# Nanobody design against a bacterial TGS domain-containing protein

Target, a bacterial TGS domain-containing protein: MTGTGPRYSTGLGLGEGALPRFVRAAHHLLGLRTFFTTGEKESRAWTFRAGSSAPECAGRIHTDFQRGFIRAETIRWDVLLDEGSWVRARESGLVRSEGKDYRPEDGDVMEFLFNV

Starting nanobody, numbered sequentially: QVQLVESGGGLVQPGGSLRLSCVDSRSILKLNQVNWYRQAPGKERELVAALSISGGTDYADSVKGRFTISRDNAKNTVYLQMRDLKPEDTAVYYCNLFDWSRGEDGPWGQGTQVTVSS

Here is the predicted structure of the unmutated complex.
């Protein structure tokens, strides 16, 4: 696995309260936010500065993902948990396709599409 | 190391169909986004289609509606179904991916030639 974000294990790889409420409040005061990525065995949380673009957030994972950024499939963590899977969320029309100008929000779950 | 092998190319008339296969000897296709590319003589290699781990797809405008990327994890195979082929689709087609276990893109294979001519 890549990146330095903390790991979380759930049925969808996301856990409720992945960050303690105190740590989240401190993060918000410092202008920091969290996005999530999902994988086969685990999800990861990535800290980013509020106002970062989607390509910049992809770069937190790997510099090649910023360079090759095509788009980010995006959904809120709680919406994804309610649907139970990416497949169901996509079938329900709940997955957003976000481009280079998108500014991710705290709690976004993102899957980046990129050119290699 | 990962070895991706492309196949299914051939000579076809305009309007015809072909299905390309991308097979992986180490079973990592299901763990990675997989892309199809093509390179026509004298041109830069271009992205044709992308398939994310969760099943999201993206296509170049020139092939949207005519090409479909898909995955069969049981066979460790990613397909590119090409329909309504045109002479401008003539190229060598390659698949590739970013290998998460190594932190880099996989090596390019030899590709499979698609030739569309009357």
């Amino acid at each position: 696995m890549t990146g330095t974000g903390p790991r979380y294990s759930t049925g969808l790889g996301l856990g409720e309260g992945a960050l303690p409420r105190f740590v989240r409040a401190a993060h918000h005061l410092l202008g920091l936010r969290t996005f999530f990525t999902t994988g086969e065995k685990e999800s990861r949380a990535w800290t980013f500065r509020a106002g970062s673009s989607a390509p910049e957030c992809a770069g937190r994972i790997h510099t090649d993902f910023q360079r090759g950024f095509i788009r980010a499939e995006t959904i809120r963590w709680d919406v994804l948990l309610d649907e139970g899977s990416w497949v169901r969320a996509r079938e329900s029309g709940l997955v957003r396709s976000e481009g280079k100008d998108y500014r991710p929000e705290d709690g976004d779950v993102m899957e980046f599409l990129f050119n290699v | 190391q990962v070895q991706l092998v492309e196949s299914g190319g051939g000579l076809v008339q305009p309007g015809g169909s072909l299905r390309l296969s991308c097979v992986d000897s180490r079973s990592i296709l299901k763990l990675n986004q997989v892309n199809w590319y093509r390179q026509a003589p004298g041109k830069e290699r271009e992205l044709v289609a992308a398939l994310s781990i969760s099943g999201g797809t993206d296509y170049a405008d020139s092939v949207k509606g005519r090409f479909t990327i898909s995955r069969d994890n049981a066979k460790n195979t990613v397909y590119l179904q090409m329909r309504d082929l045109k002479p401008e689709d003539t190229a060598v087609y390659y698949c590739n991916l970013f290998d998460w276990s190594r932190g880099e893109d996989g090596p390019w294979g030899q590709g499979t030639q698609v030739t569309v001519s009357s």

All structures and binding effects here were computed, not measured.

## CDR1 and the target's C-terminal strand

In the first round, L31E/N35Q greatly tightened the binder's predicted hold on the target. Binder Q35 kept the asparagine's hydrogen bond to the backbone of target F114 and also packed against that residue. The pose shifted, and binder Q33 found hydrogen bonds to target E111 and the F112 backbone. That fit may have outweighed placing binder E31 near the like-charged target E40. Both substitutions entered the baseline, the best design so far.

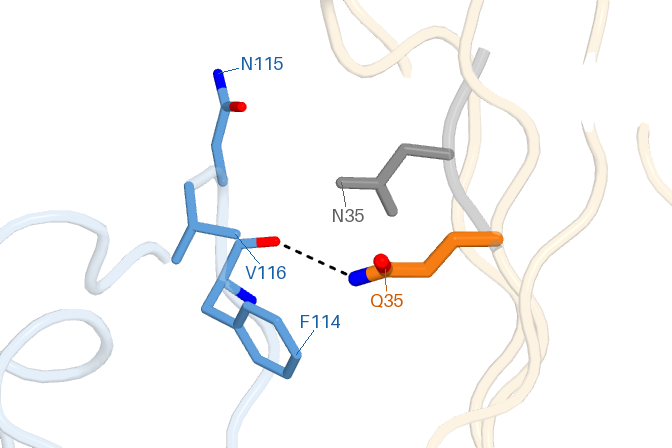
N35Q beside target F114, N115 and V116, with the old side chain gray, the new one orange and target residues blue. These views use one predicted model apiece and draw its polar contacts as dashes; only those that persist from model to model count as bonds in the text.

## CDR2 and CDR3 on the target's sheet

G56S/D58G was predicted to be strongly unfavorable, and no reliable pose emerged. Binder D58 had paired with target R71 and packed against I70, which glycine could not do, while serine added bulk near target E73 and R90.

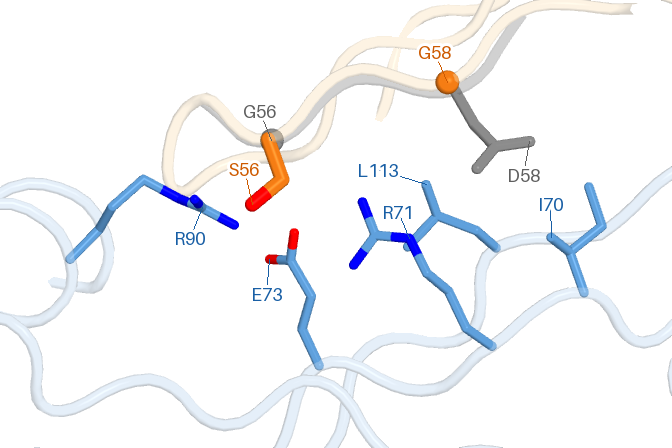
G56S/D58G overlaid on the earlier pose, near target I70, R71, E73 and R90.

Next came I28T/W100H, which raised the predicted affinity and was kept. Binder position 28 only grazed target E40 either way. The smaller H100 lost the tryptophan's contact with target I61 but stayed against F65 and F114 and hydrogen-bonded to the F112 backbone. Binder S101 gained hydrogen bonds to target T37 and the E42 backbone, so CDR3 may have seated better.

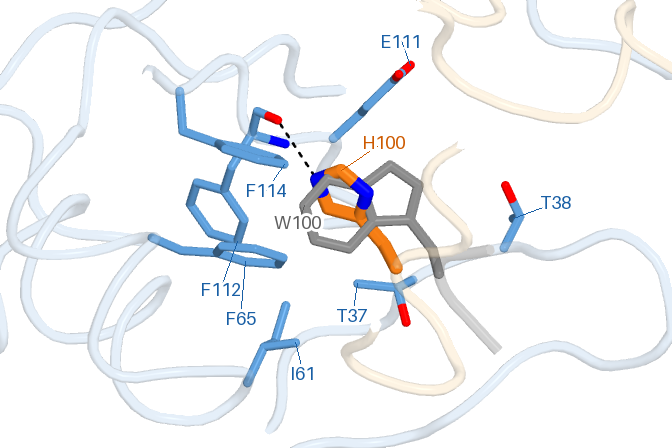
W100H among target T37, I61, F65, F112 and F114.

D58N/S101V left the binder's expected affinity about on par with the baseline, which stood. Binder N58 gave up the salt bridge to target R71, while V101 traded the serine's side-chain hydrogen bonds for broader packing on target T37, T38 and E42 through R44. A loss and a gain may have cancelled.

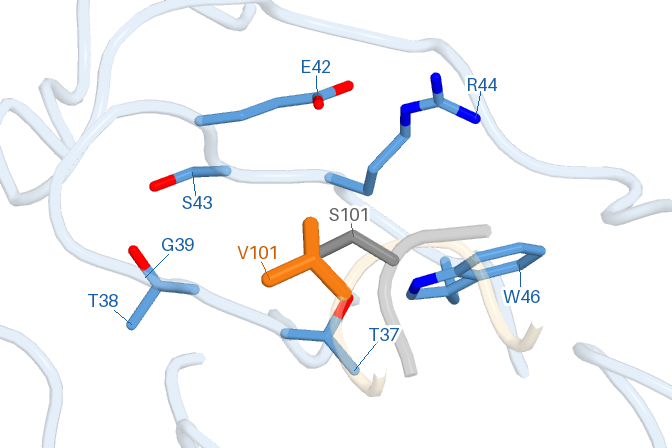
S101V against target T37, T38, E42, S43 and R44.

With S52I/G55R, the modelled hold loosened sharply, leaving no dependable pose. Isoleucine could not replace the hydrogen bond from binder S52 to target E73, and arginine at 55 would have brought bulk and positive charge near target R90.

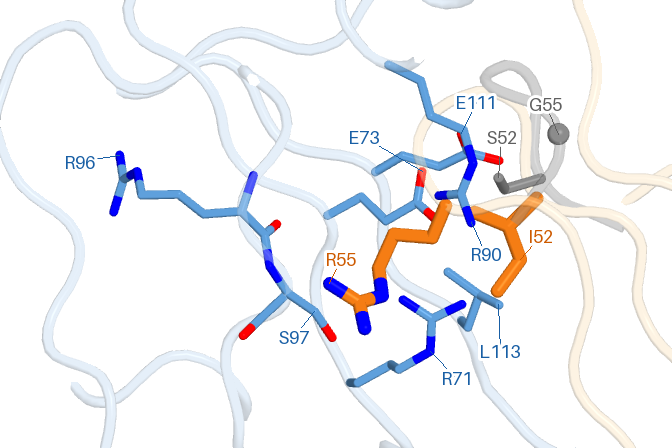
S52I/G55R overlaid on the earlier pose, near target E73, R90 and E111.

S54D/D99I also came out highly unfavorable in the prediction, with no trustworthy pose. Binder S54 had hydrogen-bonded to target E73, which would probably repel an aspartate. Isoleucine also removed the side chain through which binder D99 had bonded to the target E40 backbone.

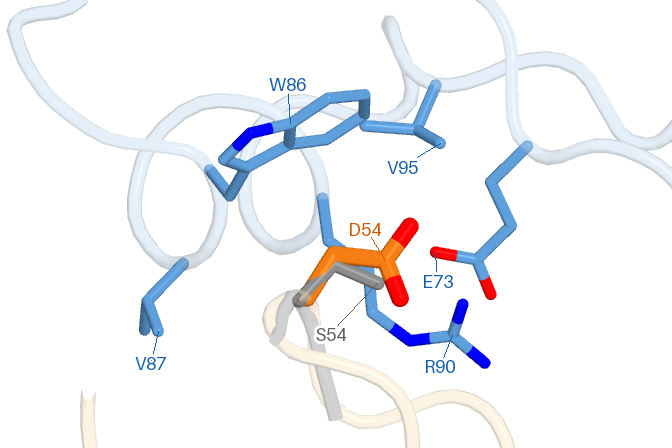
S54D overlaid on the earlier pose, near target E73, W86 and R90.

The following round, D99H/H100Y, lowered the computed affinity. Binder Y100 kept the bond to the target F112 backbone and reached I61 in place of F114, but H99 lost the bond to the E40 backbone. Binder S101 also lost its bonds to target T37, suggesting a less well seated loop.

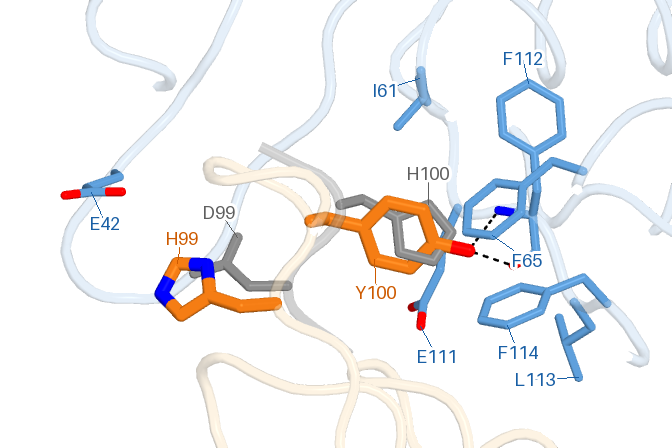
D99H/H100Y near target E42, I61, F65, F112 and F114.

## The strand edge and the surface around F65

Q33N/Q35N made the binder far inferior to the baseline in predicted binding. Each amide became one methylene shorter. Binder N33 merely rested against target E111, without the glutamine's hydrogen bonds to it and to the F112 backbone, and N35 lost steady contact altogether. Reaching this strand apparently took glutamine's length.

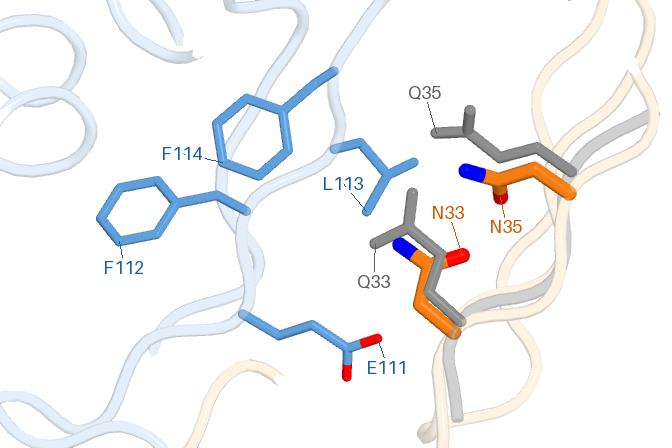
Q33N/Q35N along target E111 to F114.

With G56F/G103P, the predicted grip weakened greatly. Binder F56 packed against target E73 and R90, and P103 against I61, where the glycines had scarcely made contact, while binder H100 lost target F114. The added packing did not explain the result; perhaps the loops needed glycine's backbone freedom.

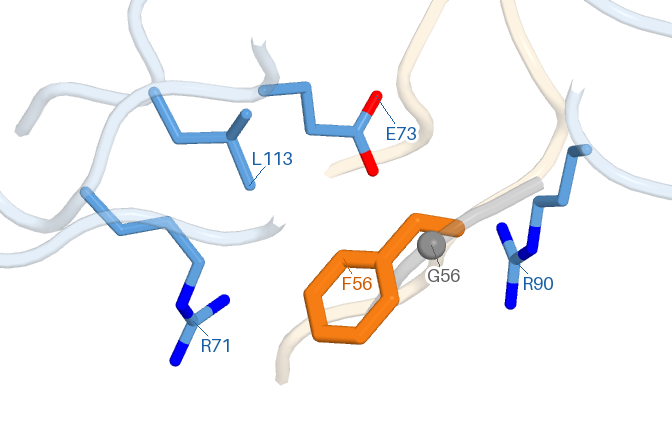
G56F beside target R71, E73 and R90.

S101V/D105F was computed to be favorable and became the baseline. Binder D105 had made no lasting contact, whereas F105 lay against target F65, F114 and V116, a hydrophobic patch suited to an aromatic ring. V101 packed as in the earlier valine variant. Binder K30 and E31 formed salt bridges with target E40 and K41, though Q35 lost its bond to the F114 backbone. Neither substitution was tested alone, so the credit was shared.

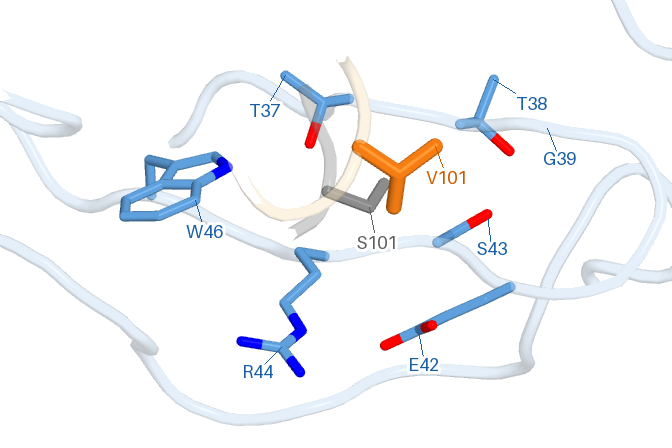
S101V alongside target T37, T38 and E42 to R44.

## The W86 helix and the sites facing CDR3

S54L/F98A sharply lowered the predicted affinity. Binder L54 still touched target W86 but could not hydrogen-bond to E73, and A98 kept target F114 while losing F65. Either the missing hydroxyl or the missing ring could have been responsible.

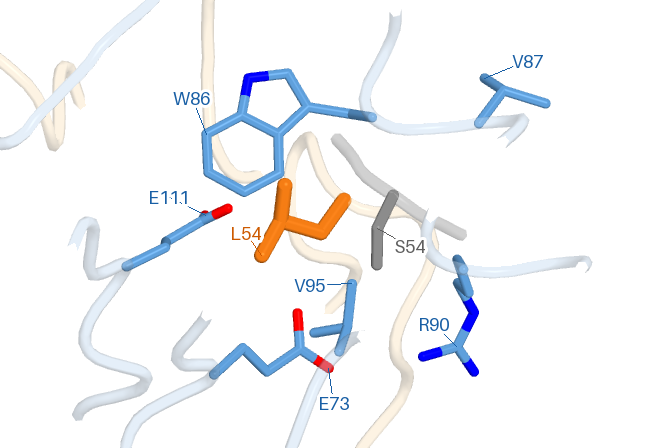
S54L near target E73, W86, R90 and E111.

S54T/G103S likewise left the binder well below the baseline in modelled binding. Binder T54 preserved the serine's contacts with target E73, W86 and R90, and S103 packed against F65, so the local contacts offered little explanation. Farther away, binder K30 and E31 lost their salt bridges.

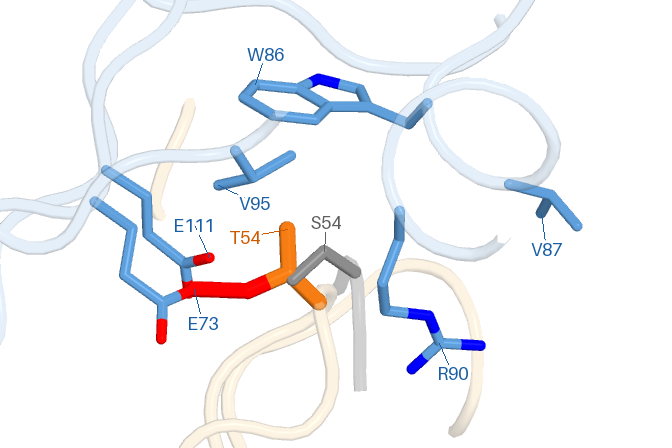
S54T among target E73, W86 and R90.

With S54R/G103R, the computed hold slackened greatly. Binder R54 left target E73 to bond with T38 and the G39 backbone, and the backbone of R103 bonded to target H62. The pose shifted, perhaps to accommodate the long side chains, and binder Q33 lost its bond to target E111.

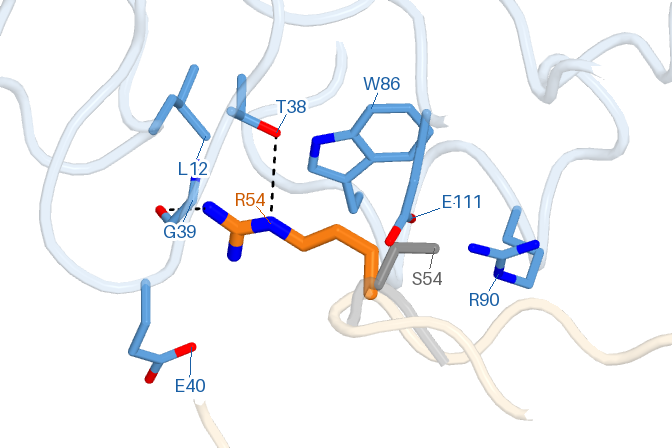
S54R near target T38, G39, W86 and E111, with the old binder overlaid on the new pose.

T28I/H100W, restoring two starting residues, was predicted to be unfavorable. Binder position 28 made no steady contact either way. In this baseline, binder H100 bonded to the target T38 backbone and packed against E111; tryptophan lay against E42, S43 and R44 instead, suggesting that the larger ring fitted the histidine's site poorly.

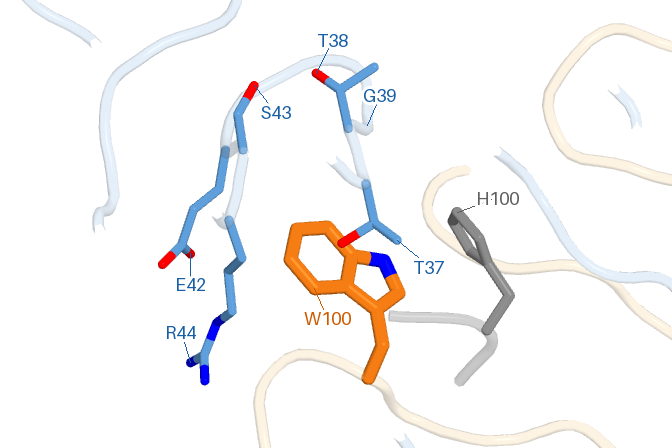
H100W near target T38, E42, S43 and R44, with the old binder overlaid on the new pose.

Then came G56H/F105W, which reduced the expected affinity. Binder W105 touched the same target residues as phenylalanine. H56 pressed against target R71, E73 and R90, while binder T57 lost its backbone bond to R71 and D58 its packing on I70, consistent with crowding in CDR2.

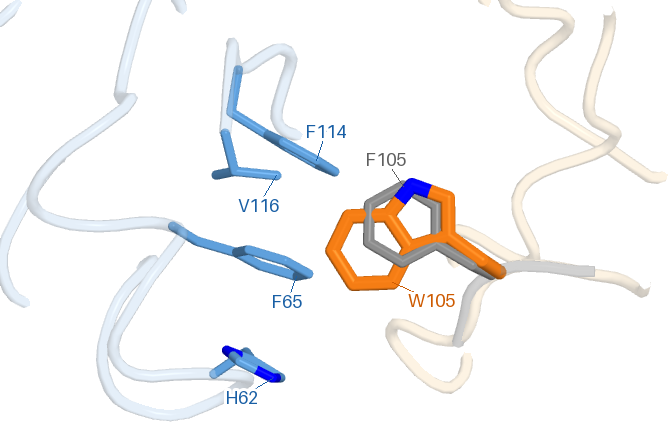
F105W against target F65, F114 and V116.

S54D/F105W made the binder much poorer than the baseline in the prediction, without a credible pose. Since W105 had allowed a pose in the previous round, and both designs with D54 lacked one, suspicion fell on that carboxylate beside target E73.

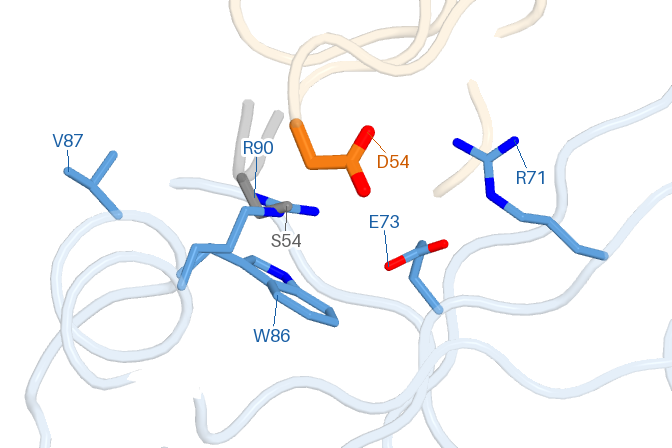
S54D near target R71, E73, W86 and R90.

With I53P/S54N, the predicted hold loosened severely. Binder I53 had packed against target W86 and made a backbone hydrogen bond to E111; proline, lacking an amide hydrogen, only brushed E111. Binder N54 and S52 both switched their hydrogen bonds from target E73 to E111, which was apparently no substitute.

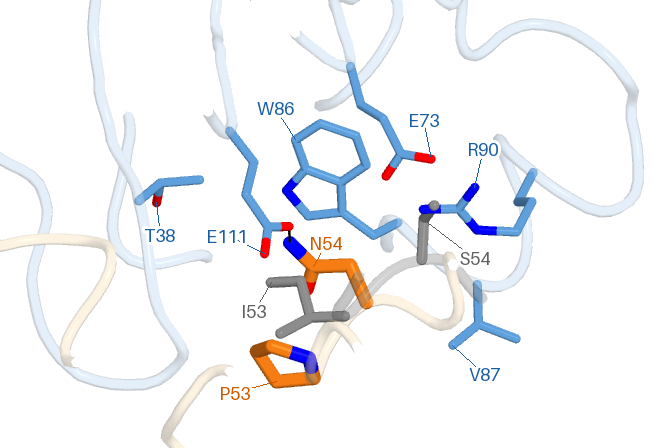
I53P/S54N near target E73, W86, R90 and E111.

## The interface as a whole

The best design carried I28T/L31E/N35Q/W100H/S101V/D105F. It had a confidently modelled interface and was predicted to bind far better than the starting nanobody.

Final sequence: QVQLVESGGGLVQPGGSLRLSCVDSRSTLKENQVQWYRQAPGKERELVAALSISGGTDYADSVKGRFTISRDNAKNTVYLQMRDLKPEDTAVYYCNLFDHVRGEFGPWGQGTQVTVSS

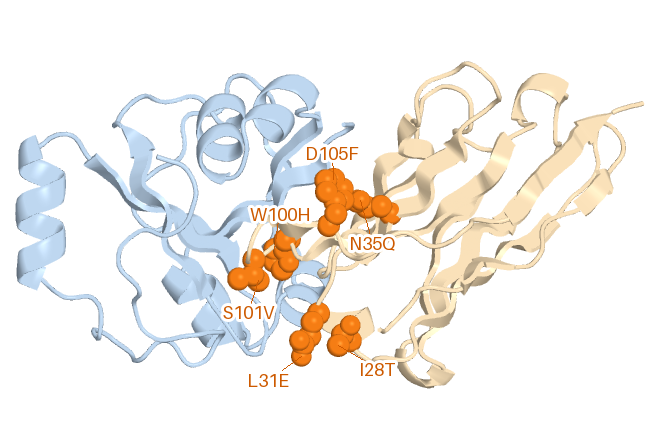
The final complex, with the target pale blue, the binder pale orange and side chains that differ from the start as orange spheres.

Because substitutions came in pairs, preferences at single positions remained inferences. The predictions favored binder aromatics, F98 and F105, on the target's hydrophobic F65/F114 patch, with a compact histidine at 100 and valine at 101 against target T37, T38 and E42 to R44. They favored glutamines at binder 33 and 35, with Q33 bonding to target E111 and the F112 backbone. Complementary charges lined the rim: binder K30, E31, D58 and R102 met target E40, K41, R71 and E42, respectively.

In CDR2, the predictions favored small hydroxyl residues, S52 and S54, facing target E73, and a hydrophobic I53 on W86. They argued against shortening the glutamines, enlarging H100, or replacing the glycines at binder 55, 56 and 103. Every design that altered binder S54 fared much worse, even with threonine, and an acid beside target E73 looked especially worth avoiding.